Biochemist: The target is an AfsR/SARP family transcriptional regulator from Mycobacterium ulcerans, possibly just one domain: GRPYSAINELEELATEHPYHEPLWVPLITAYYVAERQLDALNACRQLTRSLAEDLGIAPGPTIRALQEQILRQEPPNVTEAAQLHAHRTIAALQKL

The starting antibody Fv is: VH: EVQLVQSGAEVKKPGASVKVSCKASGYTFTNYSIYWVRQAPGQGLEWIGEIYPRSGKTNFNEKFKSRATLTVDTSTSTAYLELSSLRSEDTAVYYCARGLIMEYWGQGTLVTVSS VL: DIQMTQSPSSLSASVGDRVTITCKASQNIDDLLAWFQQKPGKAPKGLIYSGDKLLSGVPSRFSGSGSGTDFTLTISSLQPEDFATYYCQQYYNYQFTFGQGTKVEIK

This is the structural model for those sequences.
């Protein structure tokens, strides 16, 4: 689906905006929906490491909940709302 | 309750193939990956590969990639491991496990390869 | 491949002892490490994931710690039912690897 085709765009944006958690949520979700569970987990850890090392903060509750969802293999959320959120996040970051 | 029930013990000759089944119950089969792990007598655990039942996507330990085939039958909630060109060192208990953190395990299937 | 090295390979301890088992990864695996218990003739049973999170139904005497390359499983007060072999396992990459195991014997 379209969220899966957006992974390359989201990866590029995450390189440009490494601390922007609302961007990482759709990227991690896209990995998980694509059955790339280890890539999803590694993205969670990469964000967590960057926030801790560079900014001295922890990730917010959305990222922490997503990581637990992936570890427990809870069903991915593939609703129209989740797809729209990913699209809006990409569009918002591209305007910056 | 989540259960993984495996097929019975097999005795095979070198060069043959074996197909081990793992029937899942108590959860939505297509939501969770299935992992295959083996344990030779007196030895540790060795990962063989994984399969995602919804898509059939697989990942393999490179050691087994040329000889192992993983399949699923979603209509019966059953996963299969087929290992070909068997050798005596393939004698082991073969396990299926559910999920990335392998929370649930089948009871194991002993495969004995002897001439 | 990421090599997982456990120590010791075996140990003997008395009921009530504190037991510590270590697992060392050949590279950073963050906290993507699980611990398993296996009793003779039985399938492995999960104990810990993410280095320190207990699975449901695992007694609180079991705990995990560590991140990066060095990980520890601790049994705070050894019980007779804890006689088993313990394995660590990394799930950092798709070439999943297990440690070689630590056999715990009860005196």
């Amino acid at each position: 689906g379209r969220p899966y085709s957006a992974i390359n765009e989201l990866e590029e944006l995450a390189t440009e905006h490494p601390y922007h958690e609302p961007l990482w949520v759709p990227l991690i979700t896209a990995y998980y929906v694509a059955e790339r569970q280890l890539d999803a987990l590694n993205a969670c850890r990469q964000l967590t490491r960057s926030l801790a090392e560079d900014l001295g903060i922890a990730p917010g509750p959305t990222i922490r909940a997503l990581q637990e969802q992936i570890l427990r293999q809870e069903p991915p959320n593939v609703t129209e709302a989740a797809q729209l959120h990913a699209h809006r996040t990409i569009a918002a970051l591209q305007k910056l | 309750e989540v259960q993984l029930v495996q097929s019975g013990a097999e005795v095979k000759k070198p060069g043959a193939s074996v197909k081990v089944s793992c029937k899942a119950s108590g959860y939505t089969f297509t939501n969770y990956s299935i992992y295959w792990v083996r344990q030779a007598p007196g030895q540790g655990l060795e990962w063989i590969g994984e399969i995602y039942p919804r898509s059939g996507k697989t990942n393999f330990n490179e050691k087994f990639k040329s000889r192992a085939t993983l399949t699923v039958d979603t209509s019966t909630s059953t996963a299969y491991l087929e290992l070909s060109s068997l050798r005596s060192e393939d004698t082991a208990v073969y396990y299926c496990a559910r999920g990335l953190i392998m929370e649930y395990w089948g009871q194991g299937t002993l495969v004995t390869v002897s001439s | 491949d990421i090599q997982m090295t456990q120590s010791p390979s075996s140990l003997s301890a008395s009921v009530g002892d504190r037991v510590t088992i270590t697992c060392k990864a050949s590279q950073n695996i963050d906290d993507l490490l699980a611990w398993f218990q296996q009793k003779p003739g039985k399938a492995p049973k999960g104990l810990i994931y993410s280095g320190d999170k207990l699975l449901s139904g695992v007694p609180s005497r079991f705990s995990g710690s560590g991140s990066g390359t060095d990980f520890t499983l601790t049994i705070s007060s050894l019980q007779p039912e804890d006689f088993a072999t313990y394995y660590c396992q990394q799930y950092y990459n798709y070439q999943f690897t297990f440690g070689q195991g630590t056999k715990v014997e009860i005196k």

How does it sit?

Structural biologist: Every structure and binding effect here is computed and would need testing by experiment. Numbering runs sequentially along each chain; antibody residues are marked heavy or light, and the rest are the target's.

The heavy chain meets the loop residues Glu35 and Gln73, and heavy Glu103 pairs with Arg72. Light-chain aromatics cover the helical Leu38 and Leu71, flanked by salt bridges from light Asp30 to Arg49 and light Lys53 to Glu68.

Biochemist: One variant changes heavy isoleucine 101 to alanine, light aspartate 31 to glutamine and light leucine 32 to serine. The isoleucine grazes Leu71 and Arg72, the leucine grazes Arg45, and the aspartate has no steady partner. Would skipping it mean missing a better predicted binder?

Structural biologist: No, predicted binding falls steeply, and no reliable pose emerges. Shrinking two hydrophobic side chains may remove support, but the mutations can't be judged separately.

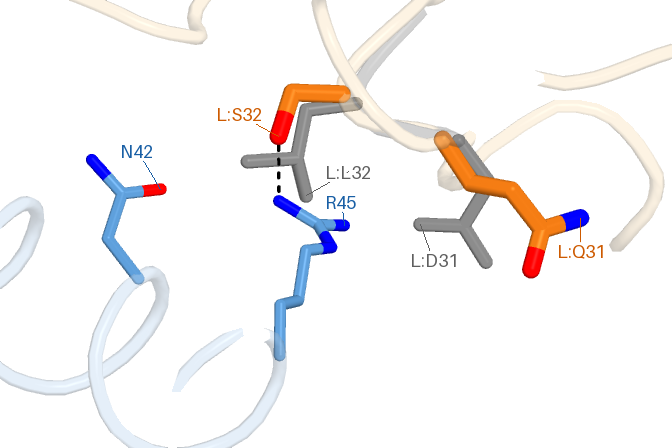
Light leucine 32 to serine and aspartate 31 to glutamine near Asn42 and Arg45, with old side chains gray, new ones orange and target residues blue. Only one of the repeated predictions is pictured each time, with dashes for its possible hydrogen bonds; the text counts only contacts that most of the models share.

Biochemist: Light Tyr91 rests on Leu71. Suppose we change tyrosine 91 to phenylalanine. Is binding predicted to drop?

Structural biologist: No, it's predicted to rise, making this the incumbent, our best so far. The ring touches both Leu41 and Leu71, although light Tyr94 loses its hydrogen bond to the Leu38 backbone. This greasy patch probably prefers a ring without a hydroxyl.

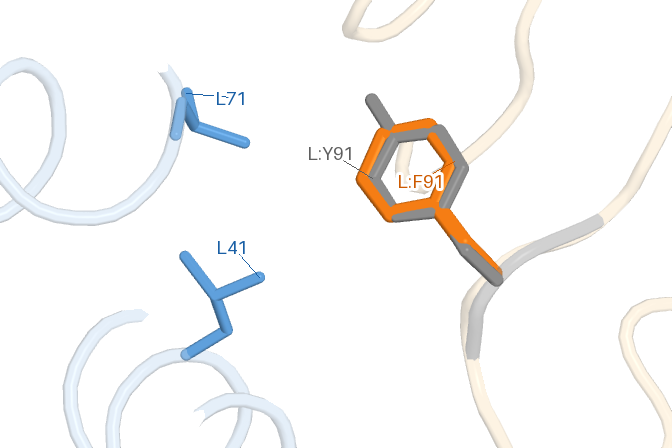
Light tyrosine 91 to phenylalanine, with Leu41 and Leu71.

Biochemist: Light Asp31 now pairs with Arg45, light Leu32 touches Leu41 and Arg45, and light Tyr49 hydrogen-bonds to Glu68 and covers Leu71. What do you expect from aspartate 31 to tyrosine, leucine 32 to valine and tyrosine 49 to phenylalanine?

Structural biologist: Much weaker predicted binding than the incumbent's, with no dependable pose. Removing the charge and the hydroxyl could cost two polar anchors at once.

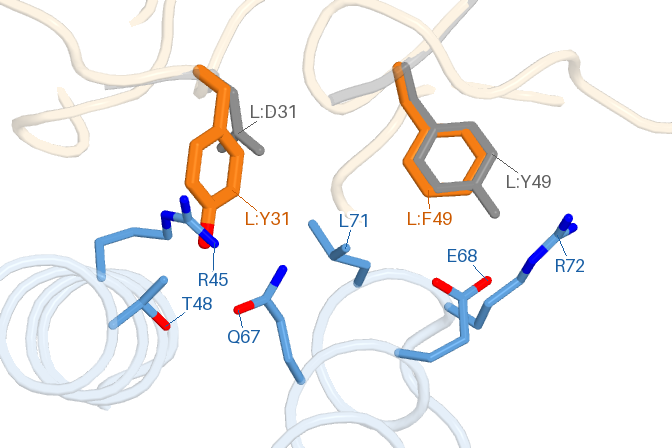
Light tyrosine 49 to phenylalanine and aspartate 31 to tyrosine, overlaid on the earlier pose near Arg45, Glu68 and Leu71.

Biochemist: Heavy Ser55 hydrogen-bonds to Glu35. How would you characterise serine 55 to asparagine?

Structural biologist: Severely impaired binding, as modelled. Asparagine hardly reaches Glu35. Heavy Arg54 gains a salt bridge there, but heavy Lys57 loses its bond to that residue's backbone, and light Lys53 its bridge to Glu68. The larger side chain may unsettle the fit.

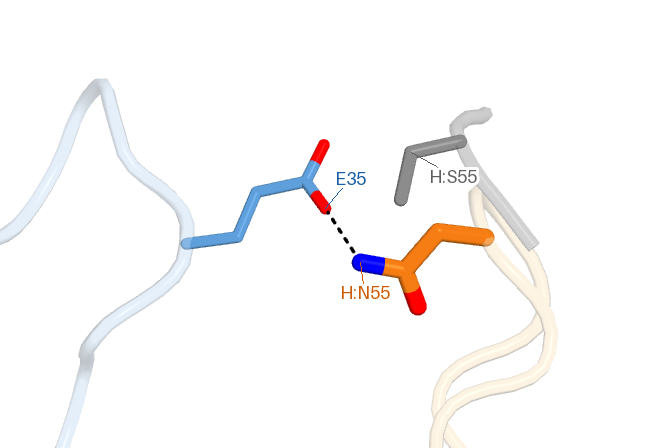
Heavy serine 55 to asparagine, beside Glu35.

Biochemist: And how does heavy serine 55 to histidine fare?

Structural biologist: Worse than the incumbent in the prediction, though histidine keeps a hydrogen bond to Glu35. Both replacements suggest that serine's small size matters.

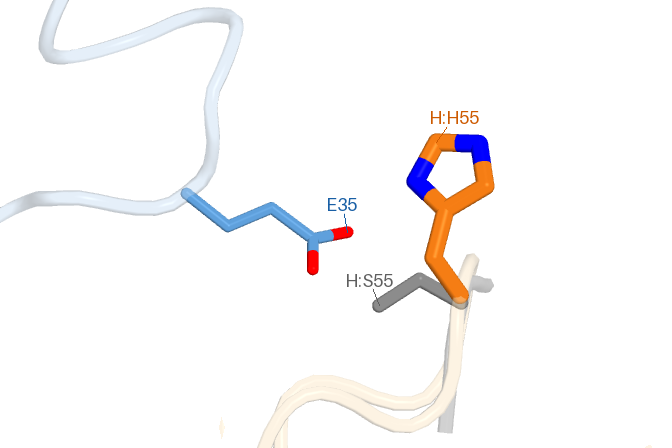
Heavy serine 55 to histidine, beside Glu35.

Biochemist: Heavy Ser33 and Leu100 hydrogen-bond to Gln73, which heavy Gly99 brushes; the leucine also touches Leu41. Would serine 33 to lysine, glycine 99 to leucine and leucine 100 to phenylalanine raise or lower predicted binding?

Structural biologist: They're predicted to lower it greatly. No trustworthy pose is found. Three larger side chains may overcrowd the space around Gln73.

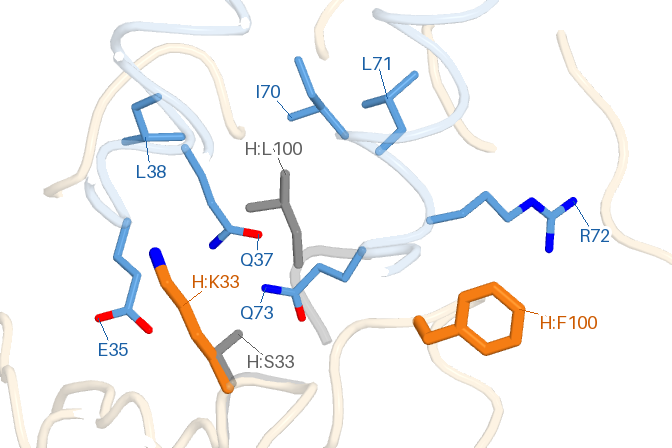
Heavy leucine 100 to phenylalanine and serine 33 to lysine, overlaid on the earlier pose near Gln37, Leu71 and Gln73.

Biochemist: Heavy Ser33 holds Gln73, heavy Tyr35 hydrogen-bonds to Gln37, and light Tyr92 skims Leu38 and Asn42. Would I miss a better predicted binder by passing over serine 33 to tyrosine, tyrosine 35 to threonine and tyrosine 92 to glutamine?

Structural biologist: No, predicted binding declines. Heavy Tyr33 lies against Gln37 and Gln73, and light Gln92 against Arg45, but heavy Thr35 has no steady partner. Side-chain hydrogen bonds to Gln73, Gln37 and Glu35 disappear, which plausibly outweighs the new contacts.

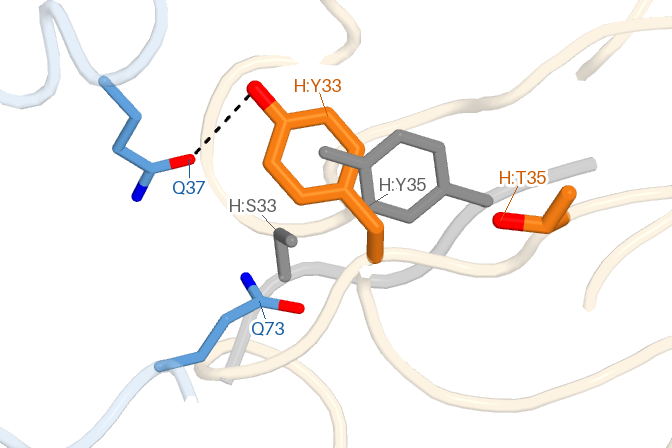
Heavy serine 33 to tyrosine and tyrosine 35 to threonine, with Gln37 and Gln73.

Biochemist: Heavy Tyr52 lies against Glu35 and Gln37, hydrogen-bonding to the latter. Suppose we combine tyrosine 52 to phenylalanine with light tyrosine 92 to lysine and, at a position without steady contact, light aspartate 52 to serine. Does predicted binding drop?

Structural biologist: No, it rises, and this becomes the incumbent. Heavy Phe52 keeps the packing without the hydrogen bond, and light Ser52 stays clear. Light Lys92 bonds to Asn42 through backbone and side chain, despite the like charge of nearby Arg49. That may explain the gain, though no variant isolates it.

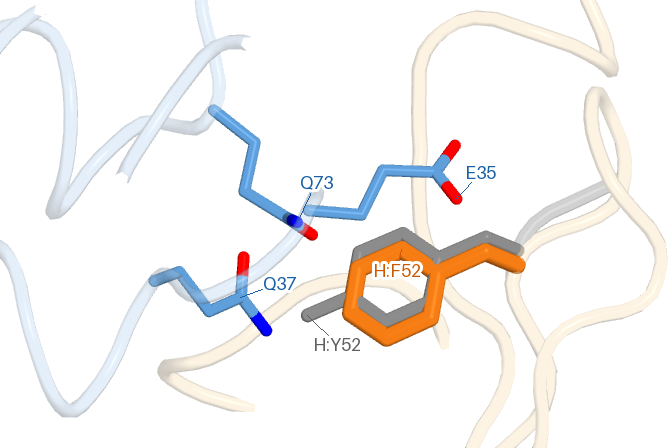
Heavy tyrosine 52 to phenylalanine, with Glu35, Gln37 and Gln73.

Biochemist: Light Leu32 leans on Arg45. What's expected of leucine 32 to phenylalanine?

Structural biologist: Comparable predicted binding, so the incumbent stays. The ring spans Leu41, Asn42 and Arg45, but heavy Leu100 leaves Leu41 and heavy Ile101 leaves Leu71. It looks like an even trade.

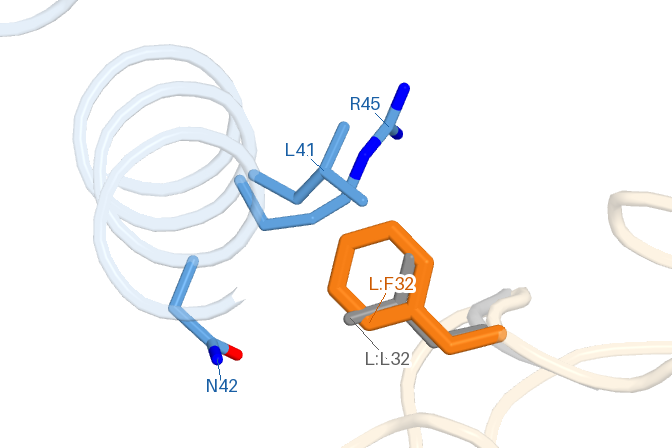
Light leucine 32 to phenylalanine, with Leu41, Asn42 and Arg45.

Biochemist: Heavy Asn31 just brushes Gln73 and Pro75. What's the verdict on asparagine 31 to aspartate?

Structural biologist: Essentially unchanged predicted binding, so it isn't kept. Aspartate settles against Pro75 but finds no salt bridge, so its charge seems to add little.

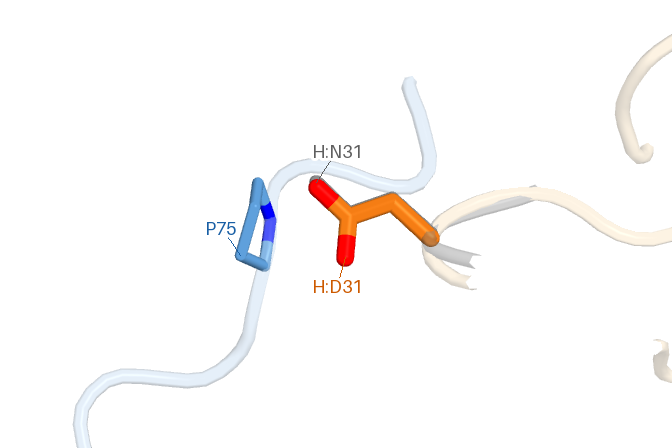
Heavy asparagine 31 to aspartate, beside Pro75.

Biochemist: Light Phe91 covers Leu41 and Leu71, light Asn93 grazes Leu38, and light Tyr94 rests on it. How do phenylalanine 91 to tyrosine, asparagine 93 to phenylalanine and tyrosine 94 to aspartate fare together?

Structural biologist: Far worse, by prediction. Light Tyr91 keeps both leucines, but positions 93 and 94 scarcely touch Leu38. Replacing its aromatic cover with a charge is a plausible cause, and the restored hydroxyl may contribute.

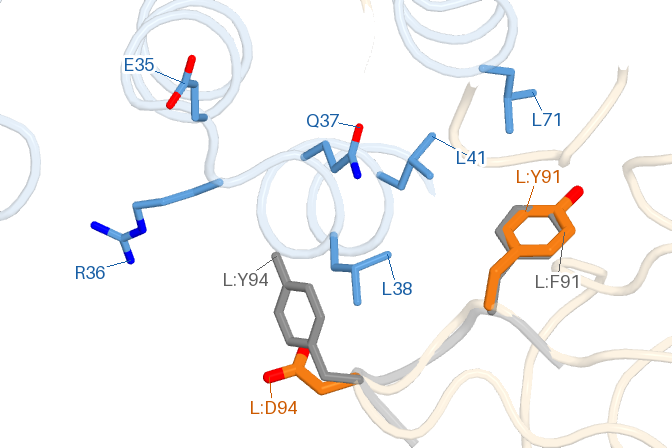
Light phenylalanine 91 to tyrosine and tyrosine 94 to aspartate, with Leu38, Leu41 and Leu71.

Biochemist: Heavy Tyr32 sits against Gln73. Which way would tyrosine 32 to glutamine move predicted binding?

Structural biologist: Down, most likely. Glutamine keeps that contact and adds hydrogen bonds to the Arg72 and Gln73 backbone, while heavy Ile101 slips off Leu71. The contacts don't clearly explain the loss.

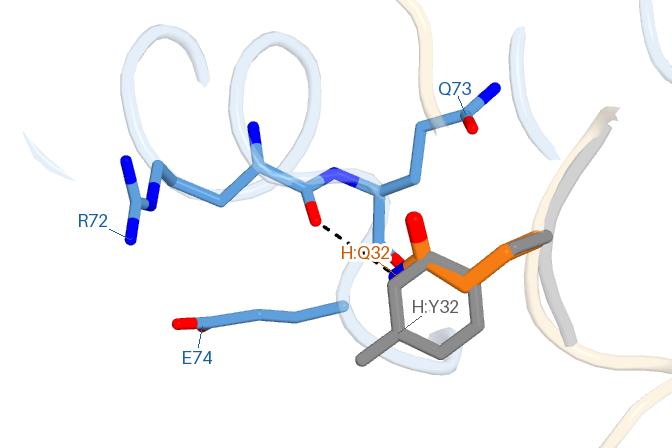
Heavy tyrosine 32 to glutamine, with Arg72, Gln73 and Glu74.

Biochemist: Consider heavy tyrosine 32 to valine, heavy isoleucine 101 to threonine and light phenylalanine 91 to tryptophan. The originals touch Gln73, Leu71, and both Leu41 and Leu71, respectively. Would omitting this cost me a better predicted binder?

Structural biologist: No, computed binding falls sharply. Valine and threonine make only glancing contact, tryptophan misses Leu41, and the salt bridge to Arg72 goes. Light Tyr94 gains backbone hydrogen bonds, but these apparently can't offset poorer packing.

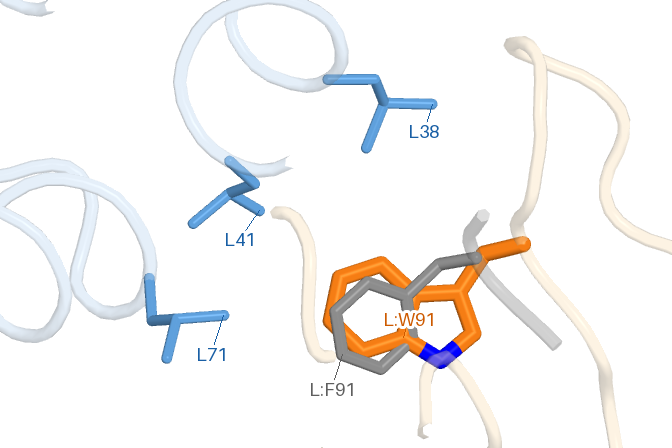
Light phenylalanine 91 to tryptophan, with Leu38, Leu41 and Leu71.

Biochemist: Suppose instead we change heavy tyrosine 32 to proline, next to Gln73. Is a drop predicted?

Structural biologist: No, it's predicted to stay level, and the incumbent stands. Proline hardly touches Gln73, and heavy Leu100 loses its backbone bond there, while heavy Asn31 meets Pro75. The aromatic ring seems dispensable.

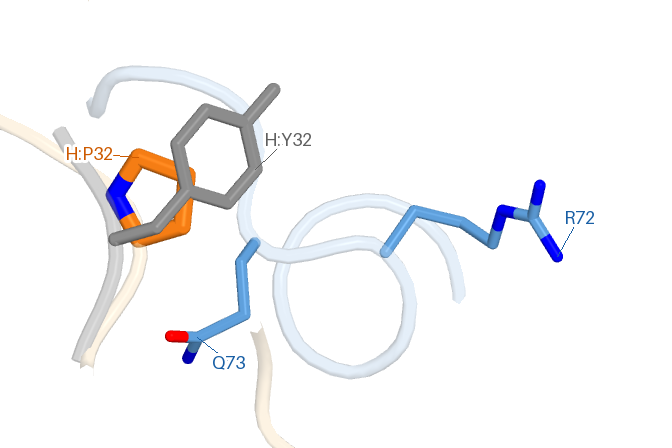
Heavy tyrosine 32 to proline, with Arg72 and Gln73.

Biochemist: Light Leu32 touches Arg45, light Asn93 skims Leu38, and light Gln95 has no steady contact. What do you expect from leucine 32 to phenylalanine, asparagine 93 to serine and glutamine 95 to proline?

Structural biologist: Improved predicted binding, giving a new incumbent. Phenylalanine covers Leu41 and Arg45, serine only skims Leu38, and proline stays clear. Light Tyr94 gains a hydrogen bond to Gln37, though heavy Leu100 and Ile101 lose some contacts. Phenylalanine alone is neutral, so the other mutations probably matter, perhaps by shaping their loop.

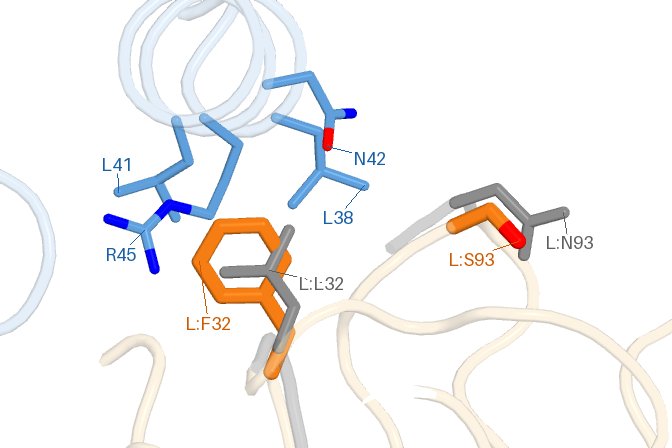
Light leucine 32 to phenylalanine and asparagine 93 to serine, with Leu38, Leu41 and Arg45.

Biochemist: Light Asp31 now only grazes Arg45. How would you describe aspartate 31 to glutamate?

Structural biologist: No real change in predicted binding, so it isn't adopted. The longer side chain forms a salt bridge with Arg45 and a hydrogen bond to Gln67. Perhaps these barely repay the cost of leaving water.

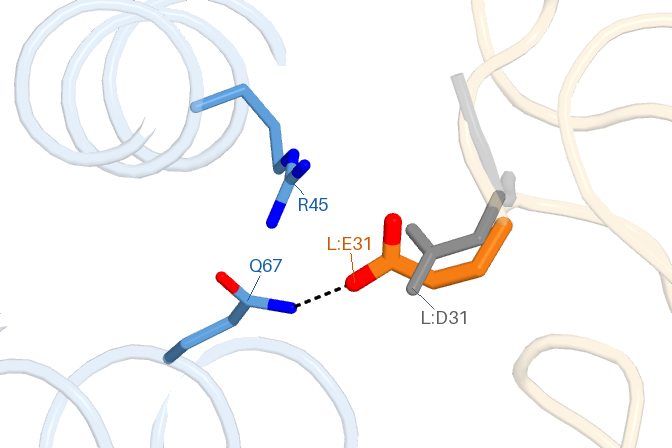
Light aspartate 31 to glutamate, with Arg45 and Gln67.

Biochemist: Heavy Asn31 brushes Gln73 and Pro75, heavy Tyr32 rests on Gln73, and heavy Ile34 has no steady partner. How do asparagine 31 to aspartate, tyrosine 32 to proline and isoleucine 34 to methionine compare with the incumbent?

Structural biologist: About equally, as modelled, so they aren't kept. Aspartate meets Pro75, proline meets Gln73 and methionine stays clear, while two contacts with Gln37 fade. This edge appears to tolerate these changes without rewarding them.

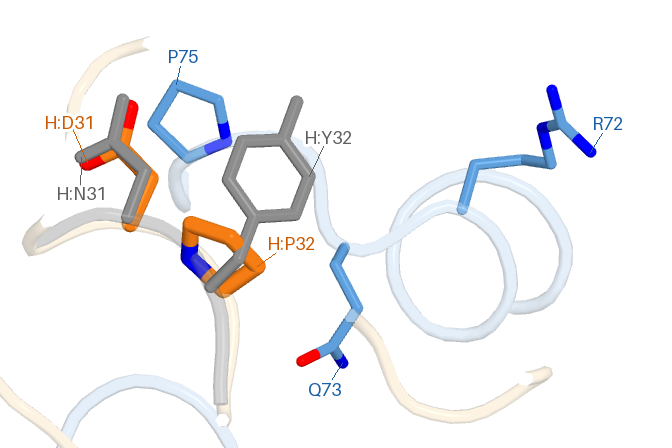
Heavy asparagine 31 to aspartate and tyrosine 32 to proline, with Arg72, Gln73 and Pro75.

Biochemist: Which design is best overall?

Structural biologist: The incumbent, with heavy Phe52 and light Phe32, Ser52, Phe91, Lys92, Ser93 and Pro95. It has a confidently modelled interface and is predicted to bind far better than the start: VH: EVQLVQSGAEVKKPGASVKVSCKASGYTFTNYSIYWVRQAPGQGLEWIGEIFPRSGKTNFNEKFKSRATLTVDTSTSTAYLELSSLRSEDTAVYYCARGLIMEYWGQGTLVTVSS VL: DIQMTQSPSSLSASVGDRVTITCKASQNIDDFLAWFQQKPGKAPKGLIYSGSKLLSGVPSRFSGSGSGTDFTLTISSLQPEDFATYYCQQFKSYPFTFGQGTKVEIK

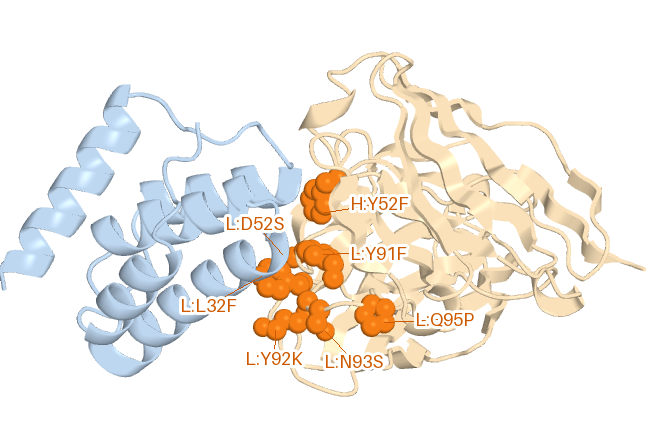
The final complex, with the target pale blue, the binder pale orange and side chains that differ from the start as orange spheres.

Biochemist: So what does this target want?

Structural biologist: The predictions favor hydrophobic cover for Leu38, Leu41 and Leu71, supplied by aromatics at light 32, 49, 91, 94 and 96 and leucine at heavy 100. At light 91, phenylalanine beats tyrosine.

Around that patch, they favor well-fitted polar partners: small serines at heavy 33 and 55 for Gln73 and Glu35, heavy Tyr35 and Glu50 for Gln37, and light Lys92 for Asn42. Heavy Glu103, light Asp30 and light Lys53 supply opposite charges for Arg72, Arg49 and Glu68. Several of these are never varied alone, so their individual worth is uncertain.

They argue against enlarging heavy Ser55 and, from combined mutations only, against crowding Gln73, shrinking heavy Ile101 or putting a charge at light 94. Extra hydrogen bonds or salt bridges alone don't ensure better predicted binding.